Student: The target is zymogen granule membrane protein 16-like, from Monodelphis domestica.

Target sequence: MLALALLALLCVSAESVQPRESSYNGEYGGEGGEPFSHSGNQLDGPITAIRIRVNRYYIVGLQVRYGKEWSNYVGGSQGNLEEILLFPGESIIHVSGRYKYHVLQLVFVTDMGRYLLFGKATGTSFNAAPLYPNTVLRFLSGRSGSLINAIGFHWDAYPQ

Starting binder sequence: MVSEKELEEMSKKVEEEDQKFIVRNAKIFKRFDELGKKKSKREIELREKFFEILDKLDKLDDKDPEDIKIIKKLHKEEEKVLDELEEILKKQ

A model of the two together, with the target as the first chain:
């Protein structure tokens, strides 16, 4: 027992020698819906495009392209699908938005000075930014059903 | 011809109504989800009507006085749909 606990501490210590680059903000929104995560999708590359479905009230659904591959679509089918392509090497460095029981607004800010706004400026505001310098938005997670119930943001170093 | 101030007042009222529906709609559908029951035929019909109203609202301009008149009419239809959904919940 004691020897195993000491080995676990040594393993954790060895891994903690690596630079801390990952951080998380969230979850922003309400309860309900089914969890989703693009944790596996980040292996396909950086975020290169974003699709957001919106209606009058809500952020309804989303899909993200990682490298050359789109994630599965999450959320509902009612509303208008809006697509933004990122320029080569462009990264998201800040996300702000609004929510109540569901996500109402998302604003992605890029390192090329673009503001990518979806939804309406109503509800409780949030600001999501990386904790560590020189990190960018790598993938999303959240909860969804017929709408995007909640969303979270995962920051890490830009992939090679 | 509607003045700039009158249009601003009309648009603000529409925005206030939207915020009321955002909250009410979320609460009603959350109550249905919490019950976990199979949806009745009437509930399905009302949900379809609700989404049809949203499709119509999504095409209208909040800054156009004629569209605002249509938005107000659609808000009344939306309220009726939500009222009927709440009546179904009360019978549970």
């Amino acid at each position: 027992m004691l020897a195993l606990a000491l080995l676990a501490l040594l393993c954790v210590s060895a891994e903690s020698v690596q630079p801390r680059e990952s951080s998380y903000n969230g979850e922003y929104g309400g309860e309900g819906g089914e969890p989703f995560s693009h944790s596996g999708n980040q292996l396909d590359g950086p975020i290169t495009a974003i699709r957001i479905r919106v209606n009058r009230y809500y952020i309804v659904g989303l899909q993200v392209r990682y490298g050359k591959e789109w994630s599965n679509y999450v959320g509902g089918s009612q509303g208008n699908l809006e697509e933004i392509l990122l320029f080569p090497g462009e990264s998201i460095i800040h996300v702000s938005g609004r929510y109540k029981y569901h996500v109402l607004q998302l604003v992605f800010v890029t390192d090329m000075g673009r503001y990518l706004l979806f939804g309406k400026a109503t509800g409780t505001s949030f600001n999501a930014a990386p904790l560590y310098p020189n990190t960018v938005l790598r993938f999303l997670s959240g909860r969804s059903g017929s709408l995007i119930n909640a969303i979270g943001f995962h920051w890490d170093a830009y992939p090679q | 011809m509607v003045s700039e101030k009158e249009l601003e007042e009309m648009s603000k009222k529409v925005e206030e109504e939207d915020q009321k529906f955002i909250v009410r709609n979320a609460k009603i559908f959350k109550r249905f989800d919490e019950l976990g029951k199979k949806k009745s035929k009437r509930e399905i019909e009302l949900r379809e009507k609700f989404f049809e109203i949203l499709d119509k609202l999504d095409k209208l301009d909040d800054k156009d006085p004629e569209d605002i008149k249509i938005i107000k009419k659609l808000h009344k239809e939306e309220e009726k749909v939500l009222d009927e959904l709440e009546e179904i919940l009360k019978k549970q």

Tutor: Every structure here, and every verdict on whether binding rises, falls or holds, comes from computation rather than measurement.

Student: What does L57I do to the binder?

Tutor: Predicted affinity is much lower. In the parent, L57 on helix 2 rests against the target's R56, but with isoleucine no reliable bound arrangement emerges. The two residues are equally large and similarly greasy, so shape may be the issue: isoleucine branches closer to the backbone.

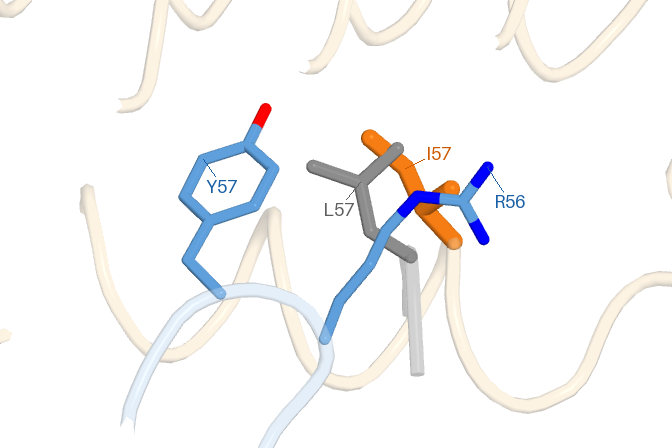
L57I beside the target's R56 and Y57, with the old side chain gray, the new one orange and target residues blue. Only one of the repeated predictions is pictured each time, with dashes for its possible hydrogen bonds; the discussion ignores those that don't recur across predictions.

Student: And the same swap nearby on that helix, L54I?

Tutor: It is predicted to diminish binding. Leucine touches the target's Y57 and Q78, while isoleucine keeps Y57 and trades Q78 for N55. The binder's Q19 gains contact with target T122, and its L57 gains a backbone hydrogen bond to R56, but I71 on helix 3 loses R56. Leucine seems better shaped to span Y57 and Q78.

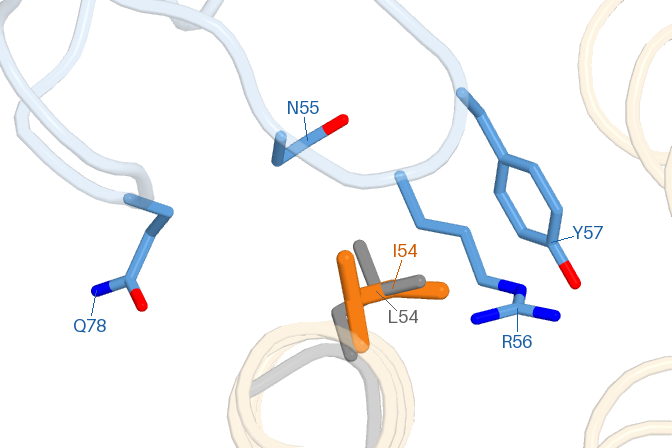
L54I with the target's N55, R56, Y57 and Q78.

Student: How does D58S fare?

Tutor: It comes out far behind in the prediction. The binder's D58, on helix 2, lies against target N55 and hydrogen-bonds to Q78 and the backbone of R56. With serine, the binder's placement becomes uncertain. A short, neutral hydroxyl probably cannot stand in for a carboxylate that reaches both partners.

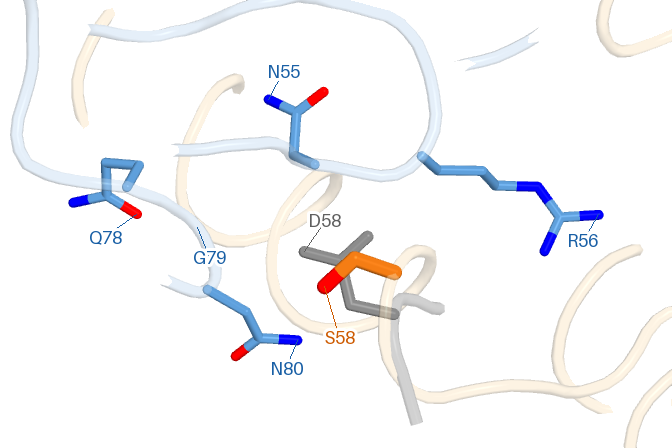
D58S with the target's N55, R56, Q78, G79 and N80.

Student: What about Q19H, on helix 1?

Tutor: Predicted affinity is lower. Glutamine hydrogen-bonds to the target's T122, and so does histidine. The only contact lost is a distant one, between binder I71 and target R56, so the contacts offer little explanation.

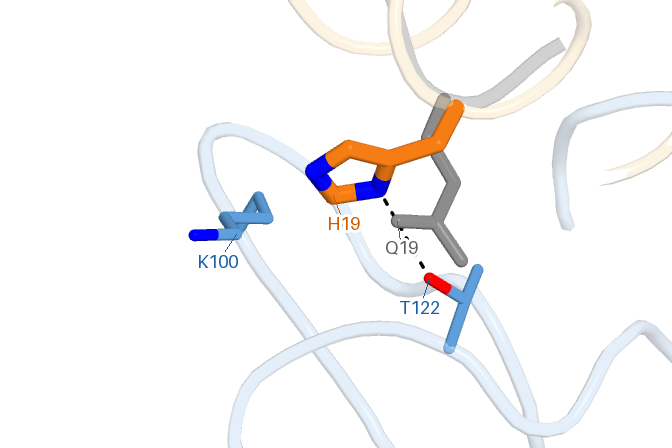
Q19H with the target's K100 and T122.

Student: Suppose the binder takes L57Q.

Tutor: That is predicted to diminish binding sharply. Glutamine still touches the target's R56 and adds a hydrogen bond to it, while binder F50 meets target Y57. However, the binder's L54 loses Q78, its I71 loses R56, and its D62 loses a salt bridge to K120. The new bond apparently cannot make up for the fit that leucine provides.

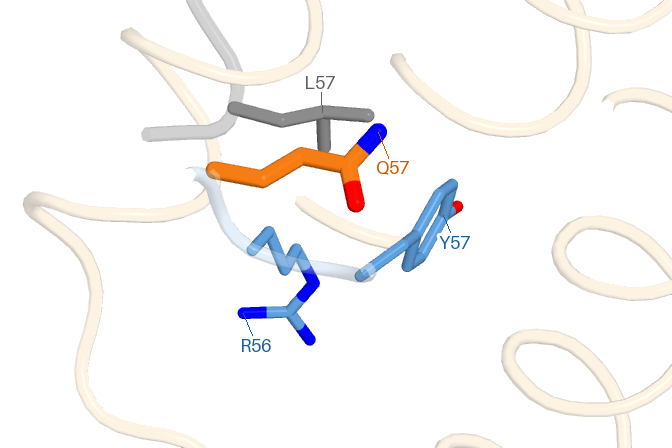
L57Q with the target's R56 and Y57.

Student: What happens with a larger ring, F21W?

Tutor: The candidate falls far behind in the prediction. F21 on helix 1 leans on the target's Y57, as does tryptophan. Binder F50 also picks up Y57, but L54 loses target Q78 and I71 loses target R56. The extra bulk may nudge the other helices out of position.

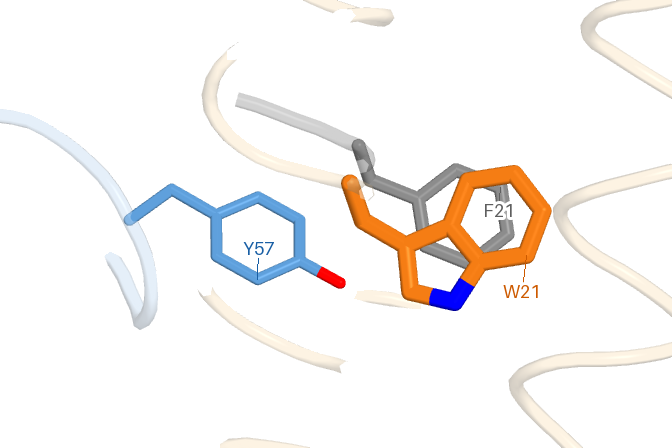
F21W with the target's Y57.

Student: How about D58E, which keeps the charge?

Tutor: Predicted affinity is far lower. Glutamate retains the hydrogen bond to the target's R56 backbone but gives up N55 and Q78. The binder's L54 and D55 also lose Q78, and its D62 loses K120, although its F50 gains Y57 and its L57 gains a backbone bond to R56. Along with serine, this suggests that the site needs a carboxylate at aspartate's particular reach.

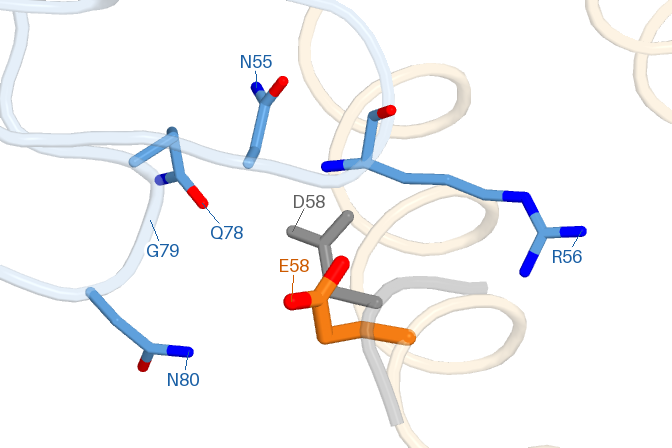
D58E with the target's N55, R56, Q78, G79 and N80.

Student: What does F50Y do?

Tutor: It is predicted to boost binding, and this candidate becomes the parent. F50 on helix 2 has no steady contact with the target, and tyrosine only grazes the target's Y57. The added hydroxyl may suit the edge of the interface, but such a faint contact does not really explain the gain.

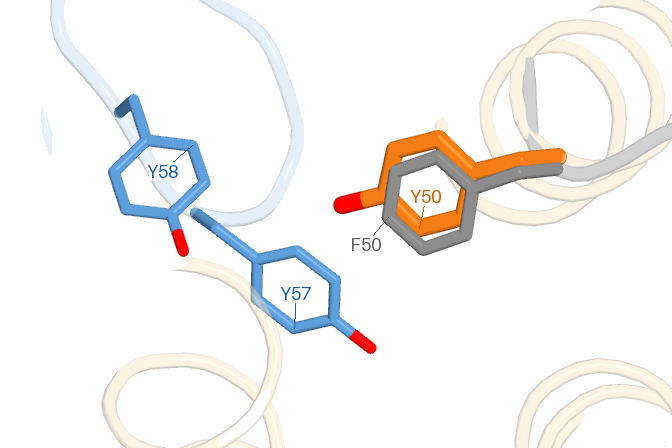
F50Y with the target's Y57 and Y58.

Student: With Y50 in place, how does L57I fare?

Tutor: It comes out far behind the new parent in the prediction. Leucine's contact with the target's R56 again gives way to a complex that cannot be modelled with confidence. In both backgrounds, this position seems sensitive to where the side chain branches.

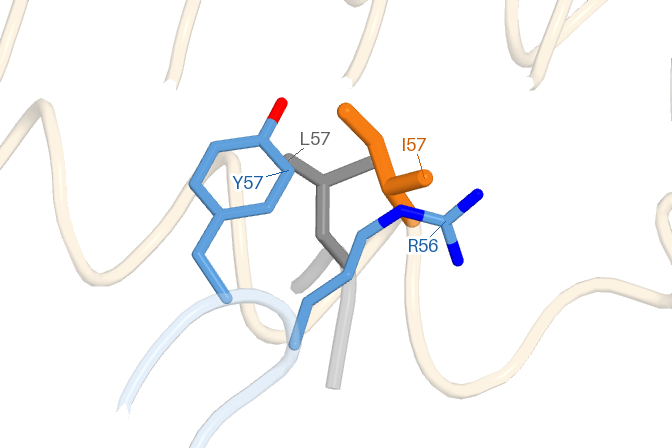
L57I in the Y50 background, with the target's R56 and Y57.

Student: And the reverse swap on helix 1, I22L?

Tutor: Predicted affinity is much lower. I22 nestles against the target's Y57 and L104, with a backbone hydrogen bond to Y58. The leucine candidate has no dependable docking position. Here branching near the backbone may be just what fills the hydrophobic space, so neither isomer is a safe substitute for the other.

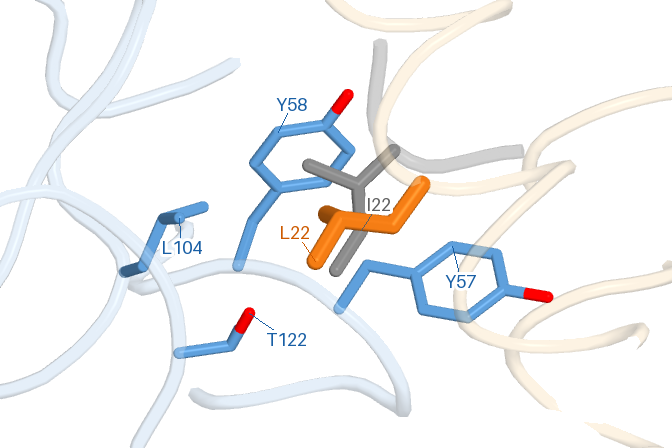
I22L with the target's Y57, Y58, L104 and T122.

Student: What comes of L54R?

Tutor: It is predicted to diminish binding greatly. Where leucine sits against the target's Y57 and Q78, arginine leaves the binding geometry unresolved. A long, charged side chain probably fits this snug spot poorly, and the target's nearby R56 could repel it.

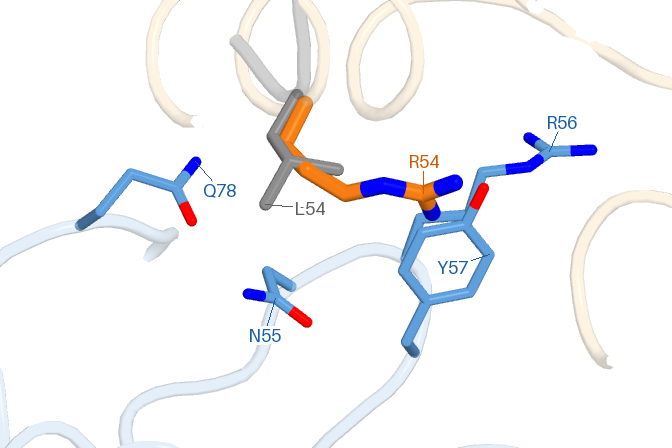
L54R laid onto the parent's pose, with the target's N55, R56, Y57 and Q78.

Student: How does the binder respond to D18S?

Tutor: It ends up far behind in the prediction. D18 on helix 1 touches the target's R56 and Y57 and forms salt bridges with R56 and K120. No convincing complex appears with serine, which lacks the negative charge that likely anchors this helix to the basic patch.

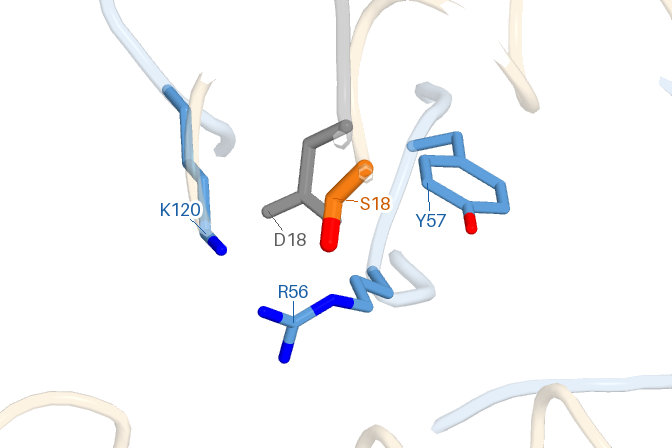
D18S laid onto the parent's pose, with the target's R56, Y57 and K120.

Student: And A26K, farther along that helix?

Tutor: Predicted affinity is far lower. Alanine's methyl group sits against the target's Y101, whereas the lysine candidate cannot be placed reliably. A small residue presumably lets the helix approach closely, and lysine may bring too much bulk as well as an unwelcome charge.

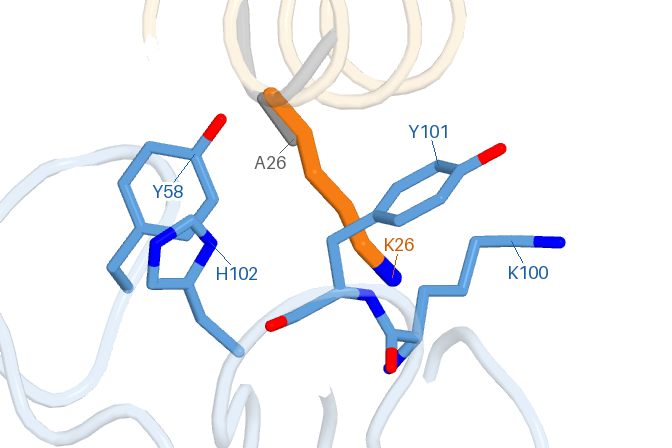
A26K laid onto the parent's pose, with the target's Y58, K100, Y101 and H102.

Student: What about F51R?

Tutor: That mutation is predicted to diminish binding severely. F51 on helix 2 lies against the target's Q78, and with arginine it is unclear how the binder would sit. A broad, nonpolar ring may cover that glutamine better than a flexible, charged chain can.

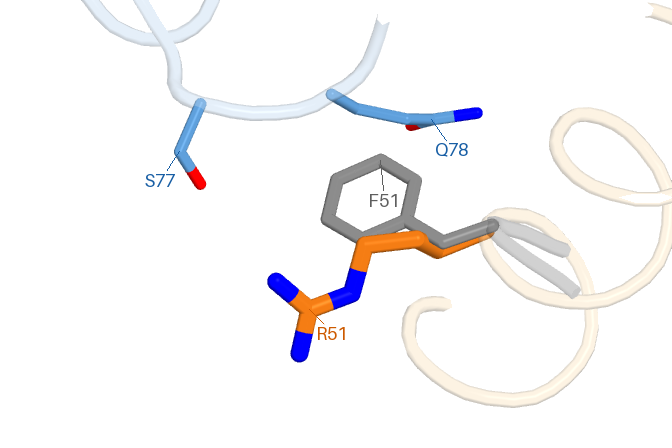
F51R with the target's S77 and Q78.

Student: How does a smaller hydrophobic residue do, as in F21L?

Tutor: The prediction puts it far behind. The parent's F21 contacts the target's Y57, but leucine yields no trustworthy arrangement. Since tryptophan also does poorly, neither greasiness nor aromaticity seems sufficient, and a ring of phenylalanine's size appears to fit best.

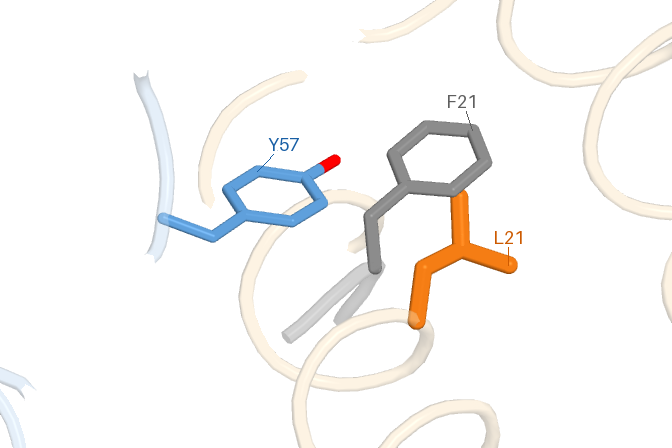
F21L with the target's Y57.

Student: What is the result of D58A?

Tutor: Predicted affinity is much lower, and the bound position is uncertain. Alanine's side chain cannot make aspartate's hydrogen bonds to the target's Q78 and R56 backbone, and offers less surface to N55. Taken with serine and glutamate, it points to both length and charge mattering.

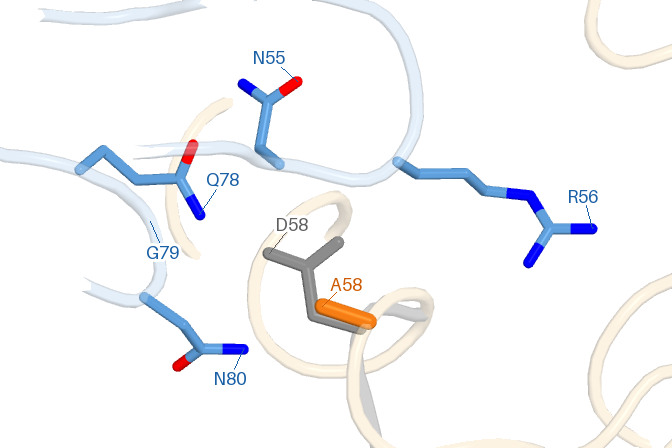
D58A laid onto the parent's pose, with the target's N55, R56, Q78, G79 and N80.

Student: And a charge reversal, E52K?

Tutor: It comes out ahead in the prediction, so the parent now carries F50Y+E52K. Neither glutamate nor lysine at this helix 2 position makes steady contact with the target, which leaves the gain unexplained by contacts. An effect on the binder's own charge balance is conceivable.

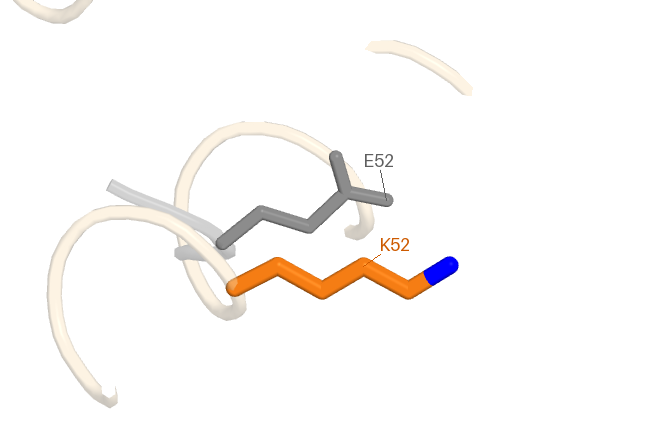
E52K, with no target residue close enough to be drawn.

Student: What does L54I do in this parent?

Tutor: It is predicted to diminish binding substantially. Isoleucine again keeps the target's Y57 and exchanges Q78 for N55. The binder's K27 gains Y101, and its L57 and D58 make new contacts with R56. But this parent also holds a target loop through helix 1, and that grip goes: F29 loses S146 and L147, and D33 loses its hydrogen bond to the S146 backbone. The altered shape may tilt the whole binder.

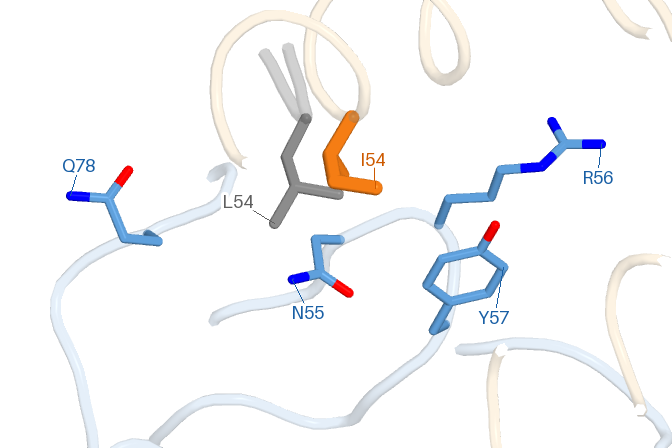
L54I in the F50Y+E52K background, with the target's N55, R56, Y57 and Q78.

Student: Which design is best overall?

Tutor: The one carrying F50Y+E52K. Its predicted affinity is far higher than the starting binder's, and its interface is modelled with confidence.

Final binder sequence: MVSEKELEEMSKKVEEEDQKFIVRNAKIFKRFDELGKKKSKREIELREKYFKILDKLDKLDDKDPEDIKIIKKLHKEEEKVLDELEEILKKQ

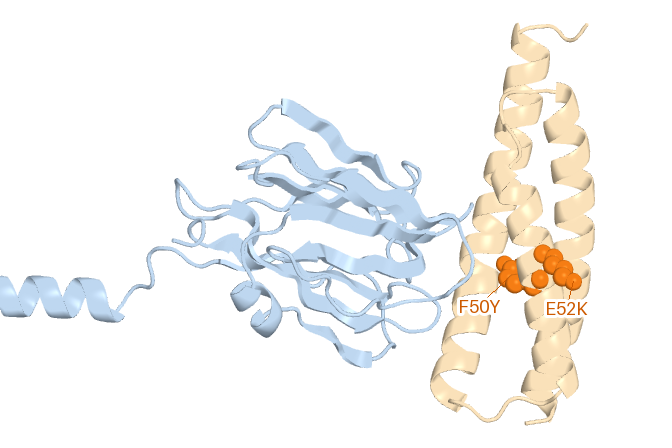
The whole final complex, with the target pale blue, the binder pale orange and the side chains that differ from the start as orange spheres.

Student: So what does this target want from a binder?

Tutor: The predictions favor a closely fitted surface around the target's R56, Y57 and Q78. On the binder, they favor aspartate at 18 for the basic patch, and aspartate at 58 for hydrogen bonds to Q78 and the R56 backbone. Hydrophobic shape matters too: phenylalanine at 21 and isoleucine at 22 against Y57, leucine at 54 between Y57 and Q78, leucine at 57 against R56, and phenylalanine at 51 over Q78. Small alanine at 26 suits the target's Y101, and glutamine at 19 is preferred to histidine beside T122.

In the final model, the binder's F29, D33 and R47 also engage the target loop from G145 to L147, while D55 bonds to Q78, D62 to R56 and K120, and E78 to Y57. None of those binder positions is tested by mutation.

The predictions argue against swapping leucine and isoleucine at 22, 54 or 57, resizing the ring at 21, shortening either key aspartate or lengthening D58, and putting long, positive side chains at 26, 51 or 54. They favor keeping those central contacts intact, with tyrosine at 50 and lysine at 52, where the binder has little or no contact with the target.